Designing a helical minibinder against a bacterial sulfur carrier

An isoleucine stands out in the tail of this target, a branched, oily side chain just ahead of a run of glycines. The target is the sulfur carrier subunit of bacterial molybdopterin synthase, and its partner here is an 80-residue minibinder. All structures and binding outcomes described are computational estimates, and none has been measured.

Target sequence: MTVTVRVPAALRALAGGRSELAAPAGRLRDVLDAVGRESPALLERVVDAGALRRHVNVFVNDEDVRFRELLDTPVRDGDRVTIVPAIGGGW

Starting binder sequence: SSEEEREREIREIKREMEEDFQLVIKRKVRRRVIRILRRNGGNLSADEIERLKRRLRREYERRYAKQFYANFRRVVRQMQ

Structure prediction before any mutation:
């Protein structure tokens, strides 16, 4: 359990004000499912019907998962997952 | 004092949002470079690609600066 999920300031209310959440390593979908057990509302803002929502970007370390395997992207111990609202889509 | 503490918190949030903004800019630049390379048959040198990346980064930063600051102000208001 050594994956850090950073919650952007715009979404921290959905995570009880927390800026970071811990999750087990695995595929990104498993990491986000762990986040959703802590905050279903946060997960709902990131994923819809098994796909990343259009108005959010998700990075594993510095790499956007849209250039990787999307929700199947491997996330390893010590990795950071960063959730970022898309520019141009207000929050 | 609580005023000093609030100012520090606001500065930290701005720094975090600036980092996020740069990640999004990096993504937009990469996507645009890939499209340009596809249209030109991949015929740019490494130096040309680096100059293109720098130009695009400045363009996207300027283009989205207003939205960034609007988002930042919104976040600060929601803290209260």
């Amino acid at each position: 359990m050594t994956v850090t999920v950073r919650v952007p300031a715009a979404l921290r209310a959905l995570a009880g004000g927390r800026s970071e959440l811990a999750a087990p390593a695995g595929r990104l979908r498993d990491v986000l499912d762990a986040v959703g057990r802590e905050s279903p509302a946060l997960l709902e803002r990131v994923v819809d019907a098994g796909a990343l929502r259009r108005h959010v970007n998700v990075f594993v370390n510095d790499e956007d998962v849209r250039f990787r395997e999307l929700l199947d992207t491997p996330v390893r111990d010590g990795d950071r997952v960063t959730i970022v609202p898309a520019i141009g889509g207000g929050w | 004092s609580s005023e000093e503490e609030r100012e520090r918190e606001i500065r930290e949030i701005k720094r975090e949002m600036e980092e996020d903004f740069q990640l999004v800019i990096k993504r937009k630049v990469r996507r645009r470079v890939i499209r340009i390379l596809r249209r030109n048959g991949g015929n740019l040198s490494a130096d040309e690609i680096e100059r293109l990346k720098r130009r695009l980064r400045r363009e996207y930063e300027r283009r989205y600066a207003k939205q960034f600051y609007a988002n930042f102000r919104r976040v600060v208001r929601q803290m209260q």

That isoleucine is the target's I87, and the binder starts with F21, V24, K28 and Y64 gathered around it. The binder's first helix supplies most of the interface, while its second helix touches the target's tail and a short helical stretch. Each design edits the running best, which at first is the starting binder.

If the binder takes on R to E at position 30, its engagement with the target will likely be impaired. R30, in the first helix, forms a salt bridge with the target's E63 and rests against its F67. Glutamate would put two negative charges together, a plausible cause of the loss, although the variant cannot be placed reliably on the target. R30 stays.

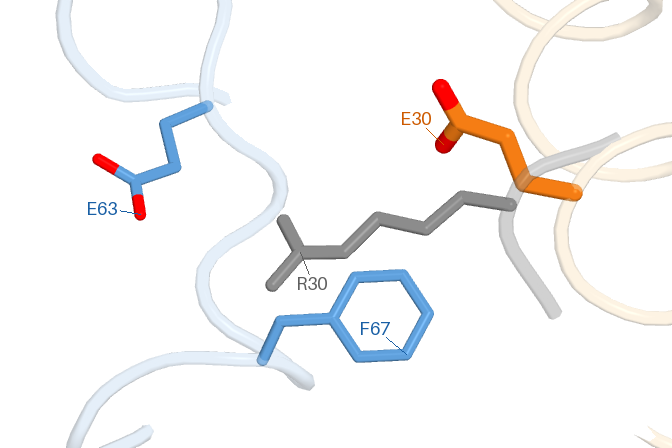
R to E at position 30 beside the target's E63 and F67, with the old side chain gray, the new one orange and target residues blue. In every panel, a dashed line is a polar contact in that particular model; the text goes by what most predictions agree on, which may be fewer bonds.

Next is R to Q at position 27, predicted to be indistinguishable from the running best. This first-helix arginine lies against the target's D64 and F67 and pairs with the charge of D64, but it also sits near the target's positive R66. Glutamine keeps the packing and hydrogen-bonds to D64, while the binder's E16 gains a salt bridge to the target's R6. Losing an attraction and a repulsion together may roughly balance out. The edit is not kept.

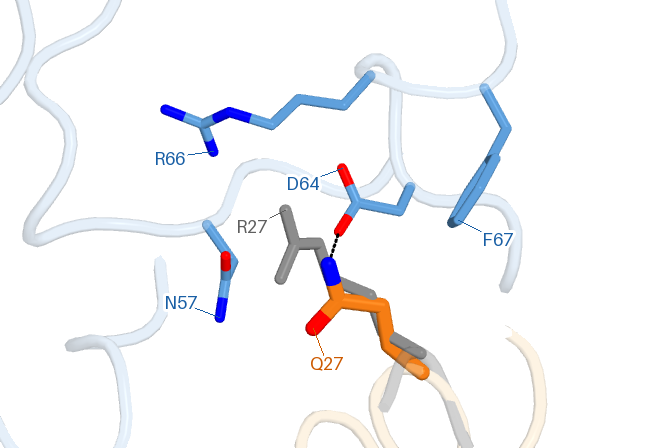
R to Q at position 27, with the target's N57, D64, R66 and F67.

Put simply, L to A at position 23 is expected to make this binder stick less tightly. L23, in the first helix, nestles against the target's F59, D62 and T82. Alanine's lone methyl group probably cannot fill that space, though its contacts remain uncertain. Leucine is retained.

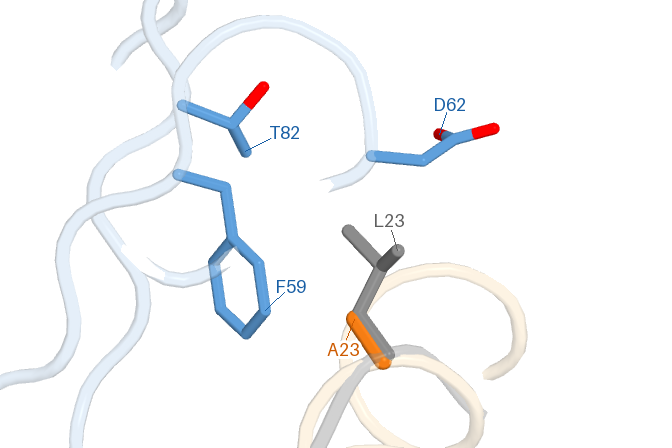
L to A at position 23, laid onto the earlier design's pose, with the target's F59, D62 and T82.

A design combining D to R at position 20 with Y to W at position 64 is computed to bind less strongly than the running best. The binder's D20 makes a salt bridge with the target's R6 and touches V84, while Y64 reaches the target's I87 from the second helix. Arginine could repel R6, and tryptophan could crowd I87. Neither edit can be blamed alone, no dependable arrangement emerges, and both are dropped.

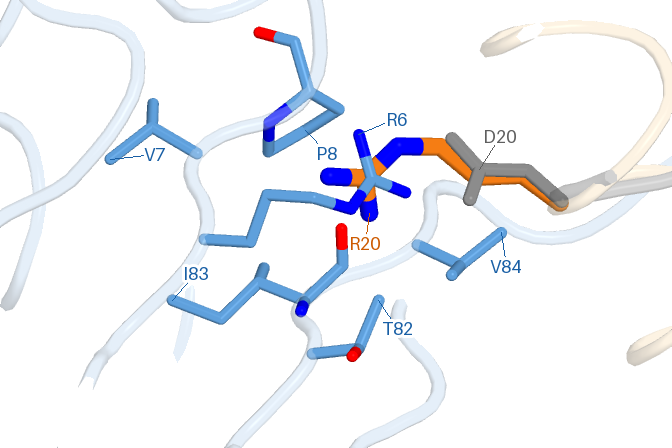
D to R at position 20, laid onto the earlier design's pose, with target residues including R6, T82 and V84.

Against the running best, L to H at position 23 is predicted to leave a poorer binder. Histidine has ample bulk, but its flat, polar ring may be a poor substitute for leucine against the target's F59. The model gives no firm placement to check this, and the edit is discarded.

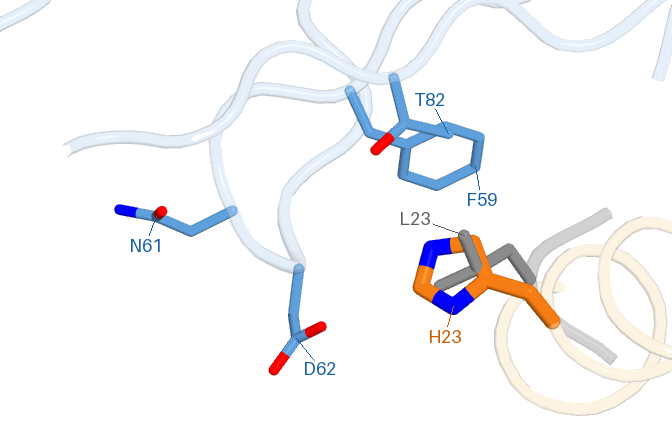
L to H at position 23, with the target's F59, N61, D62 and T82.

If the binder takes on L to E at position 23 and R to E at position 27, its engagement is predicted to weaken. The original side chains touch the target's D62 and D64 respectively, so both edits bring negative charge toward an acidic loop. Repulsion and lost packing are reasonable suspects, but the new contacts are unresolved and the effects cannot be separated. Neither edit goes forward.

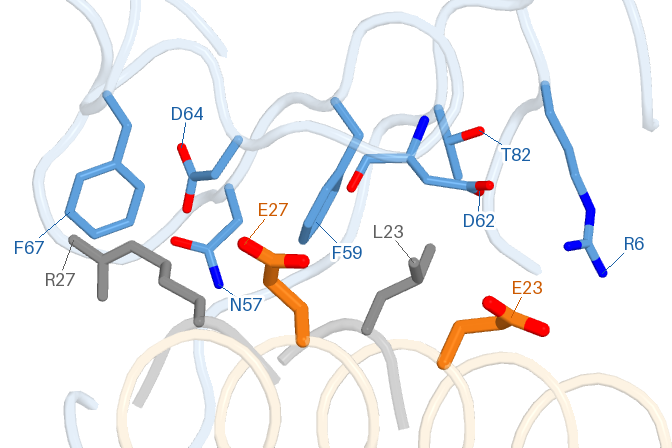
L to E at position 23 and R to E at position 27, with target residues including F59, D62, D64 and F67.

With L to V at position 23, the modelled binding is looser than that of the running best. Valine is hydrophobic too, but it is shorter, branches close to the backbone and suits helices less well. Its placement is uncertain, yet the result suggests that covering the target's F59, D62 and T82 takes reach as well as oiliness. L23 remains.

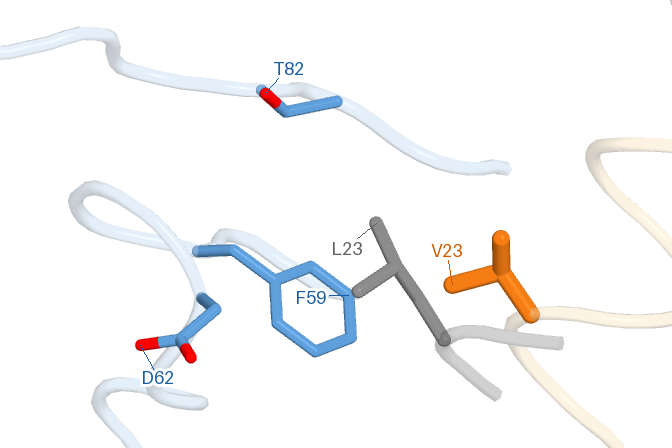
L to V at position 23, with the target's F59, D62 and T82.

In plain terms, N to D at position 71 is predicted to make the binder stick more tightly. Neither side chain makes a lasting target contact from this second-helix position, and the binder's K28 loses its packing against the target's I87. The contacts therefore do not explain the gain. This design becomes the running best, carrying D71 forward.

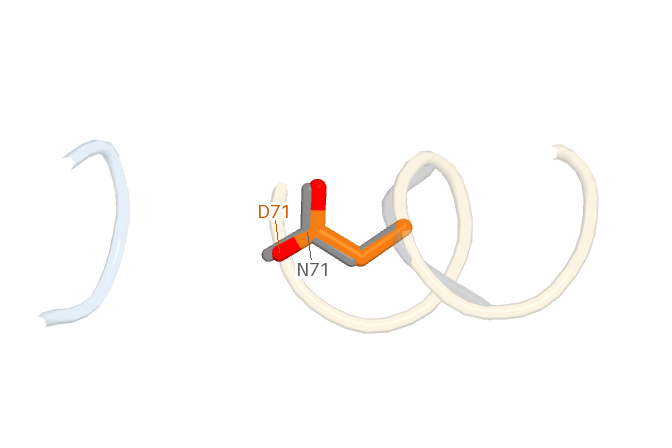
N to D at position 71, with no target residue near enough to draw.

The design with E to K at position 16 and L to F at position 23 is computed to bind far less strongly than the running best. Lysine reverses the charge that lets the first helix's E16 pair with the target's R12. Phenylalanine puts a large, rigid ring where leucine fits against the target's F59 and D62. Either or both could be responsible, as the complex cannot be modelled with confidence. Both are set aside.

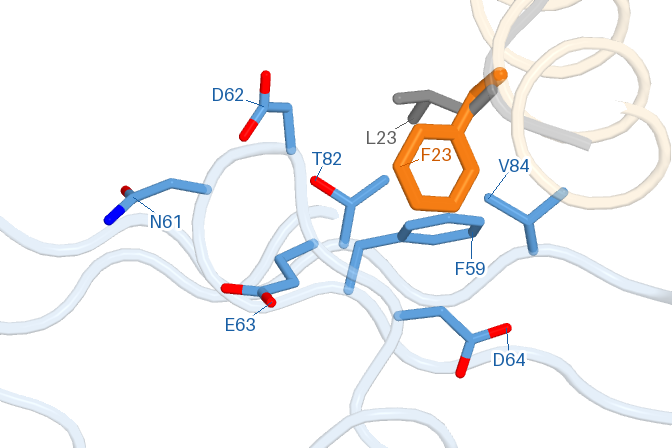
L to F at position 23, laid onto the earlier design's pose, with target residues including F59, D62 and T82.

Compared with the running best, D to E at position 20 is expected to give a poorer binder. The charge is unchanged, but the side chain grows by a methylene group. The new geometry is unclear, though aspartate's shorter reach may be what lets it pair with the target's R6 while lying against V84. D20 stays.

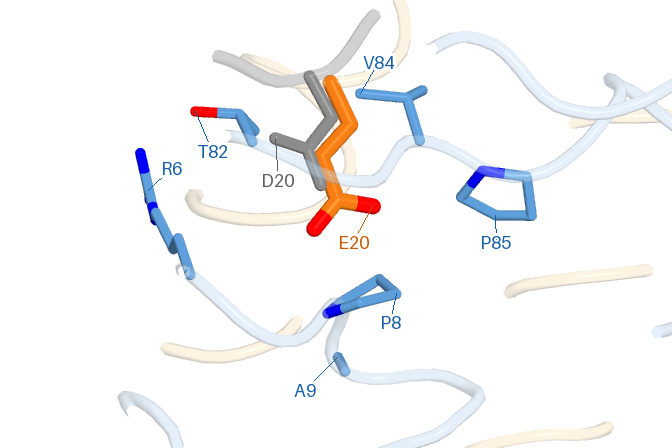
D to E at position 20, with target residues including R6, P8 and V84.

If the binder takes on K to M at position 28, its engagement is expected to be preserved. In the running best, this first-helix lysine only grazes the target's I87, and methionine does the same. A more hydrophobic side chain presumably earns little when so little of it meets the target. The edit is not adopted.

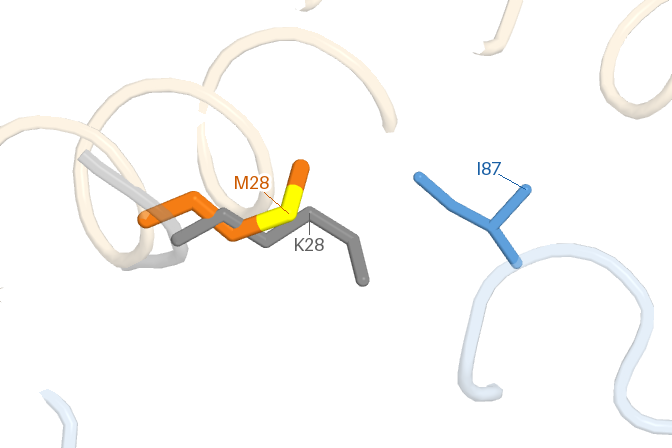
K to M at position 28, with the target's I87.

Now L to H at position 23 returns, this time alongside D71, and the predicted binding is far looser than that of the running best. Leucine's fit against the target's F59 and D62 is given up, and again no trustworthy arrangement takes its place. Whatever D71 contributes, it does not appear to make a polar ring acceptable here. Leucine is kept.

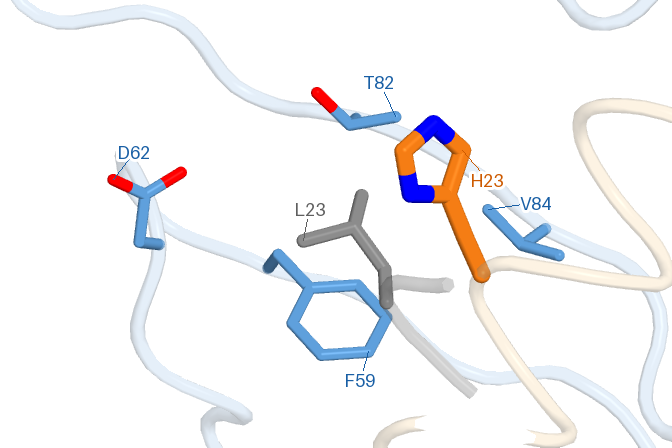
L to H at position 23, with the target's F59, D62, T82 and V84.

Put simply, I to Q at position 13 is predicted to make the binder stick less tightly. I13, in the first helix, leans on the target's A9, whose methyl group offers a polar amide nothing to hydrogen-bond with. Lost hydrophobic contact is a likely explanation, although glutamine's own position is unsettled. I13 remains.

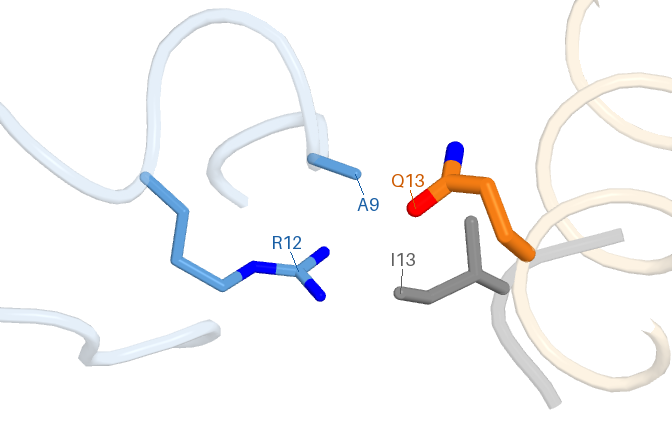
I to Q at position 13, with the target's A9 and R12.

The design with Q to E at position 67 is computed to bind about as strongly as the running best. From the second helix, both side chains rest on the target's I87. They have nearly the same shape, and the added charge seems to matter little. The running best is unchanged.

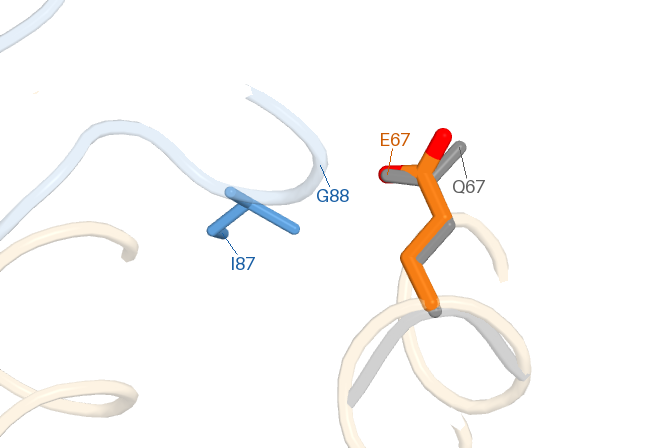
Q to E at position 67, with the target's I87 and G88.

Against the running best, R to S at position 27 together with R to E at position 31 is predicted to give a far better binder. Beforehand, R27 hydrogen-bonds to the target's N57 and forms a salt bridge with D64 but lies close to the like charge of R66. One helical turn along, the binder's R31 merely brushes the target's F67.

Afterward, S27 sits against the target's F59 and D64 and hydrogen-bonds to both D64 and R66, while E31 forms a salt bridge with R66 and settles against F67. The pair appears to turn R66 from a source of repulsion into a partner, though neither edit is tested alone. Both join D71 in the new running best.

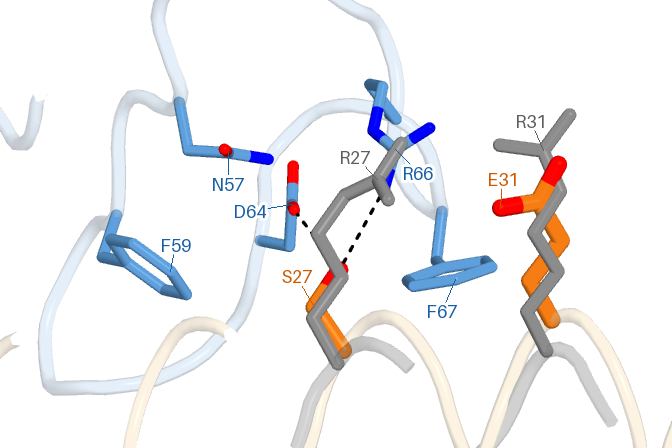
R to S at position 27 and R to E at position 31, with the target's N57, F59, D64, R66 and F67.

If the binder takes on Q to G at position 67, its engagement is predicted to be enhanced. Glutamine lies against the target's I87 and G88, whereas glycine hardly reaches them. Meanwhile, the binder's V24 gains contact with the target's F59 as S27 loses it. Since the similarly sized glutamate makes little difference, removing bulk may be what helps, perhaps by letting the helices settle differently. G67 is carried forward.

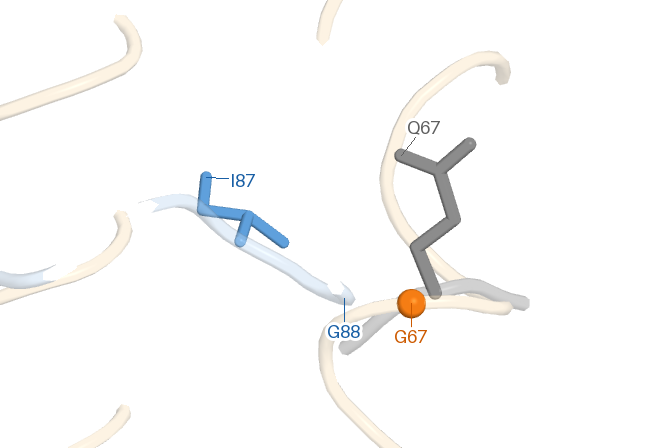
Q to G at position 67, with the target's I87 and G88.

With V to G at position 75, the modelled binding is far looser than that of the running best. V75, in the second helix, covers the target's A9 and A10, and glycine makes no persistent contact there. The edit probably removes a hydrophobic anchor and may also loosen the helix. V75 stays.

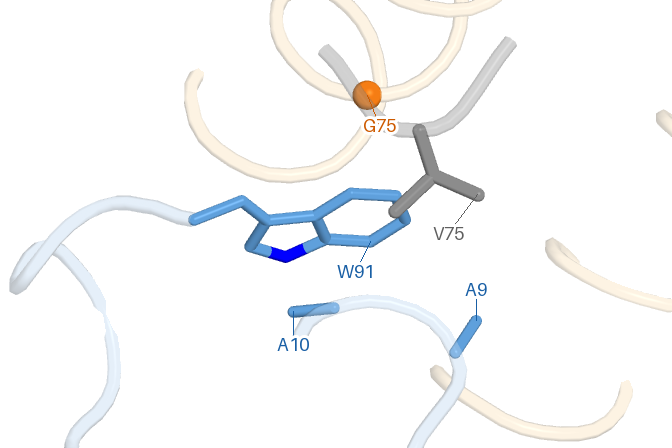
V to G at position 75, with the target's A9, A10 and W91.

The best design overall carries R to S at position 27, R to E at position 31, Q to G at position 67 and N to D at position 71. It is predicted to bind far better than the starting binder, and its interface is modelled with confidence.

Final binder sequence: SSEEEREREIREIKREMEEDFQLVIKSKVRERVIRILRRNGGNLSADEIERLKRRLRREYERRYAKGFYADFRRVVRQMQ

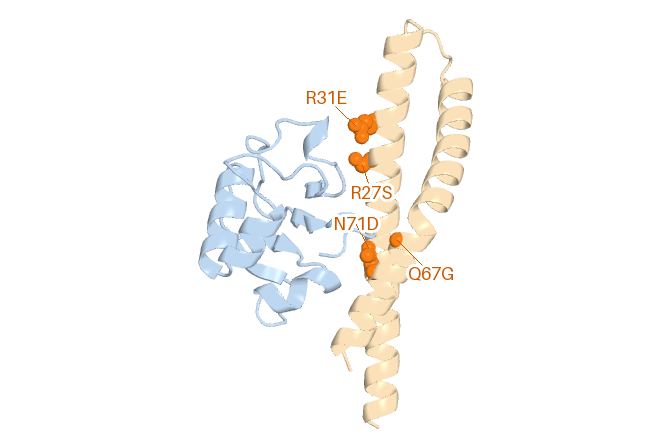
The whole final complex, with the target pale blue, the binder pale orange and side chains that differ from the start as orange spheres.

The predictions favor a binder with a closely fitted hydrophobic center. Its L23 lies against the target's F59 and D62, its V24 meets N57, F59, V84 and I87, and its F21 and Y64 also rest on I87. Nonpolar side chains are favored opposite the target's alanines too, with I13 near A9 and especially V75 on A9 and A10.

Around that center, the predictions favor complementary charges: binder E16 with target R12, the short binder D20 with target R6, and binder R30 with target E63. Near the target's D64 and R66, they prefer a small polar residue at position 27 combined with an acidic one at 31. In the final model, S27 keeps its hydrogen bond to D64, and E31 joins the binder's I34 against the target's F67. Their links to R66 do not persist, so those are a less certain guide.

Along the target's tail, the predictions favor glycine at position 67 and aspartate at 71. In the final complex, D71 hydrogen-bonds to the backbone of the target's G88 and touches W91, while the binder's R74 rests on G90. The edits to avoid, by these predictions, are shortening L23 or making it polar, lengthening D20, reversing the charge of R30, making I13 polar and stripping the side chain from V75.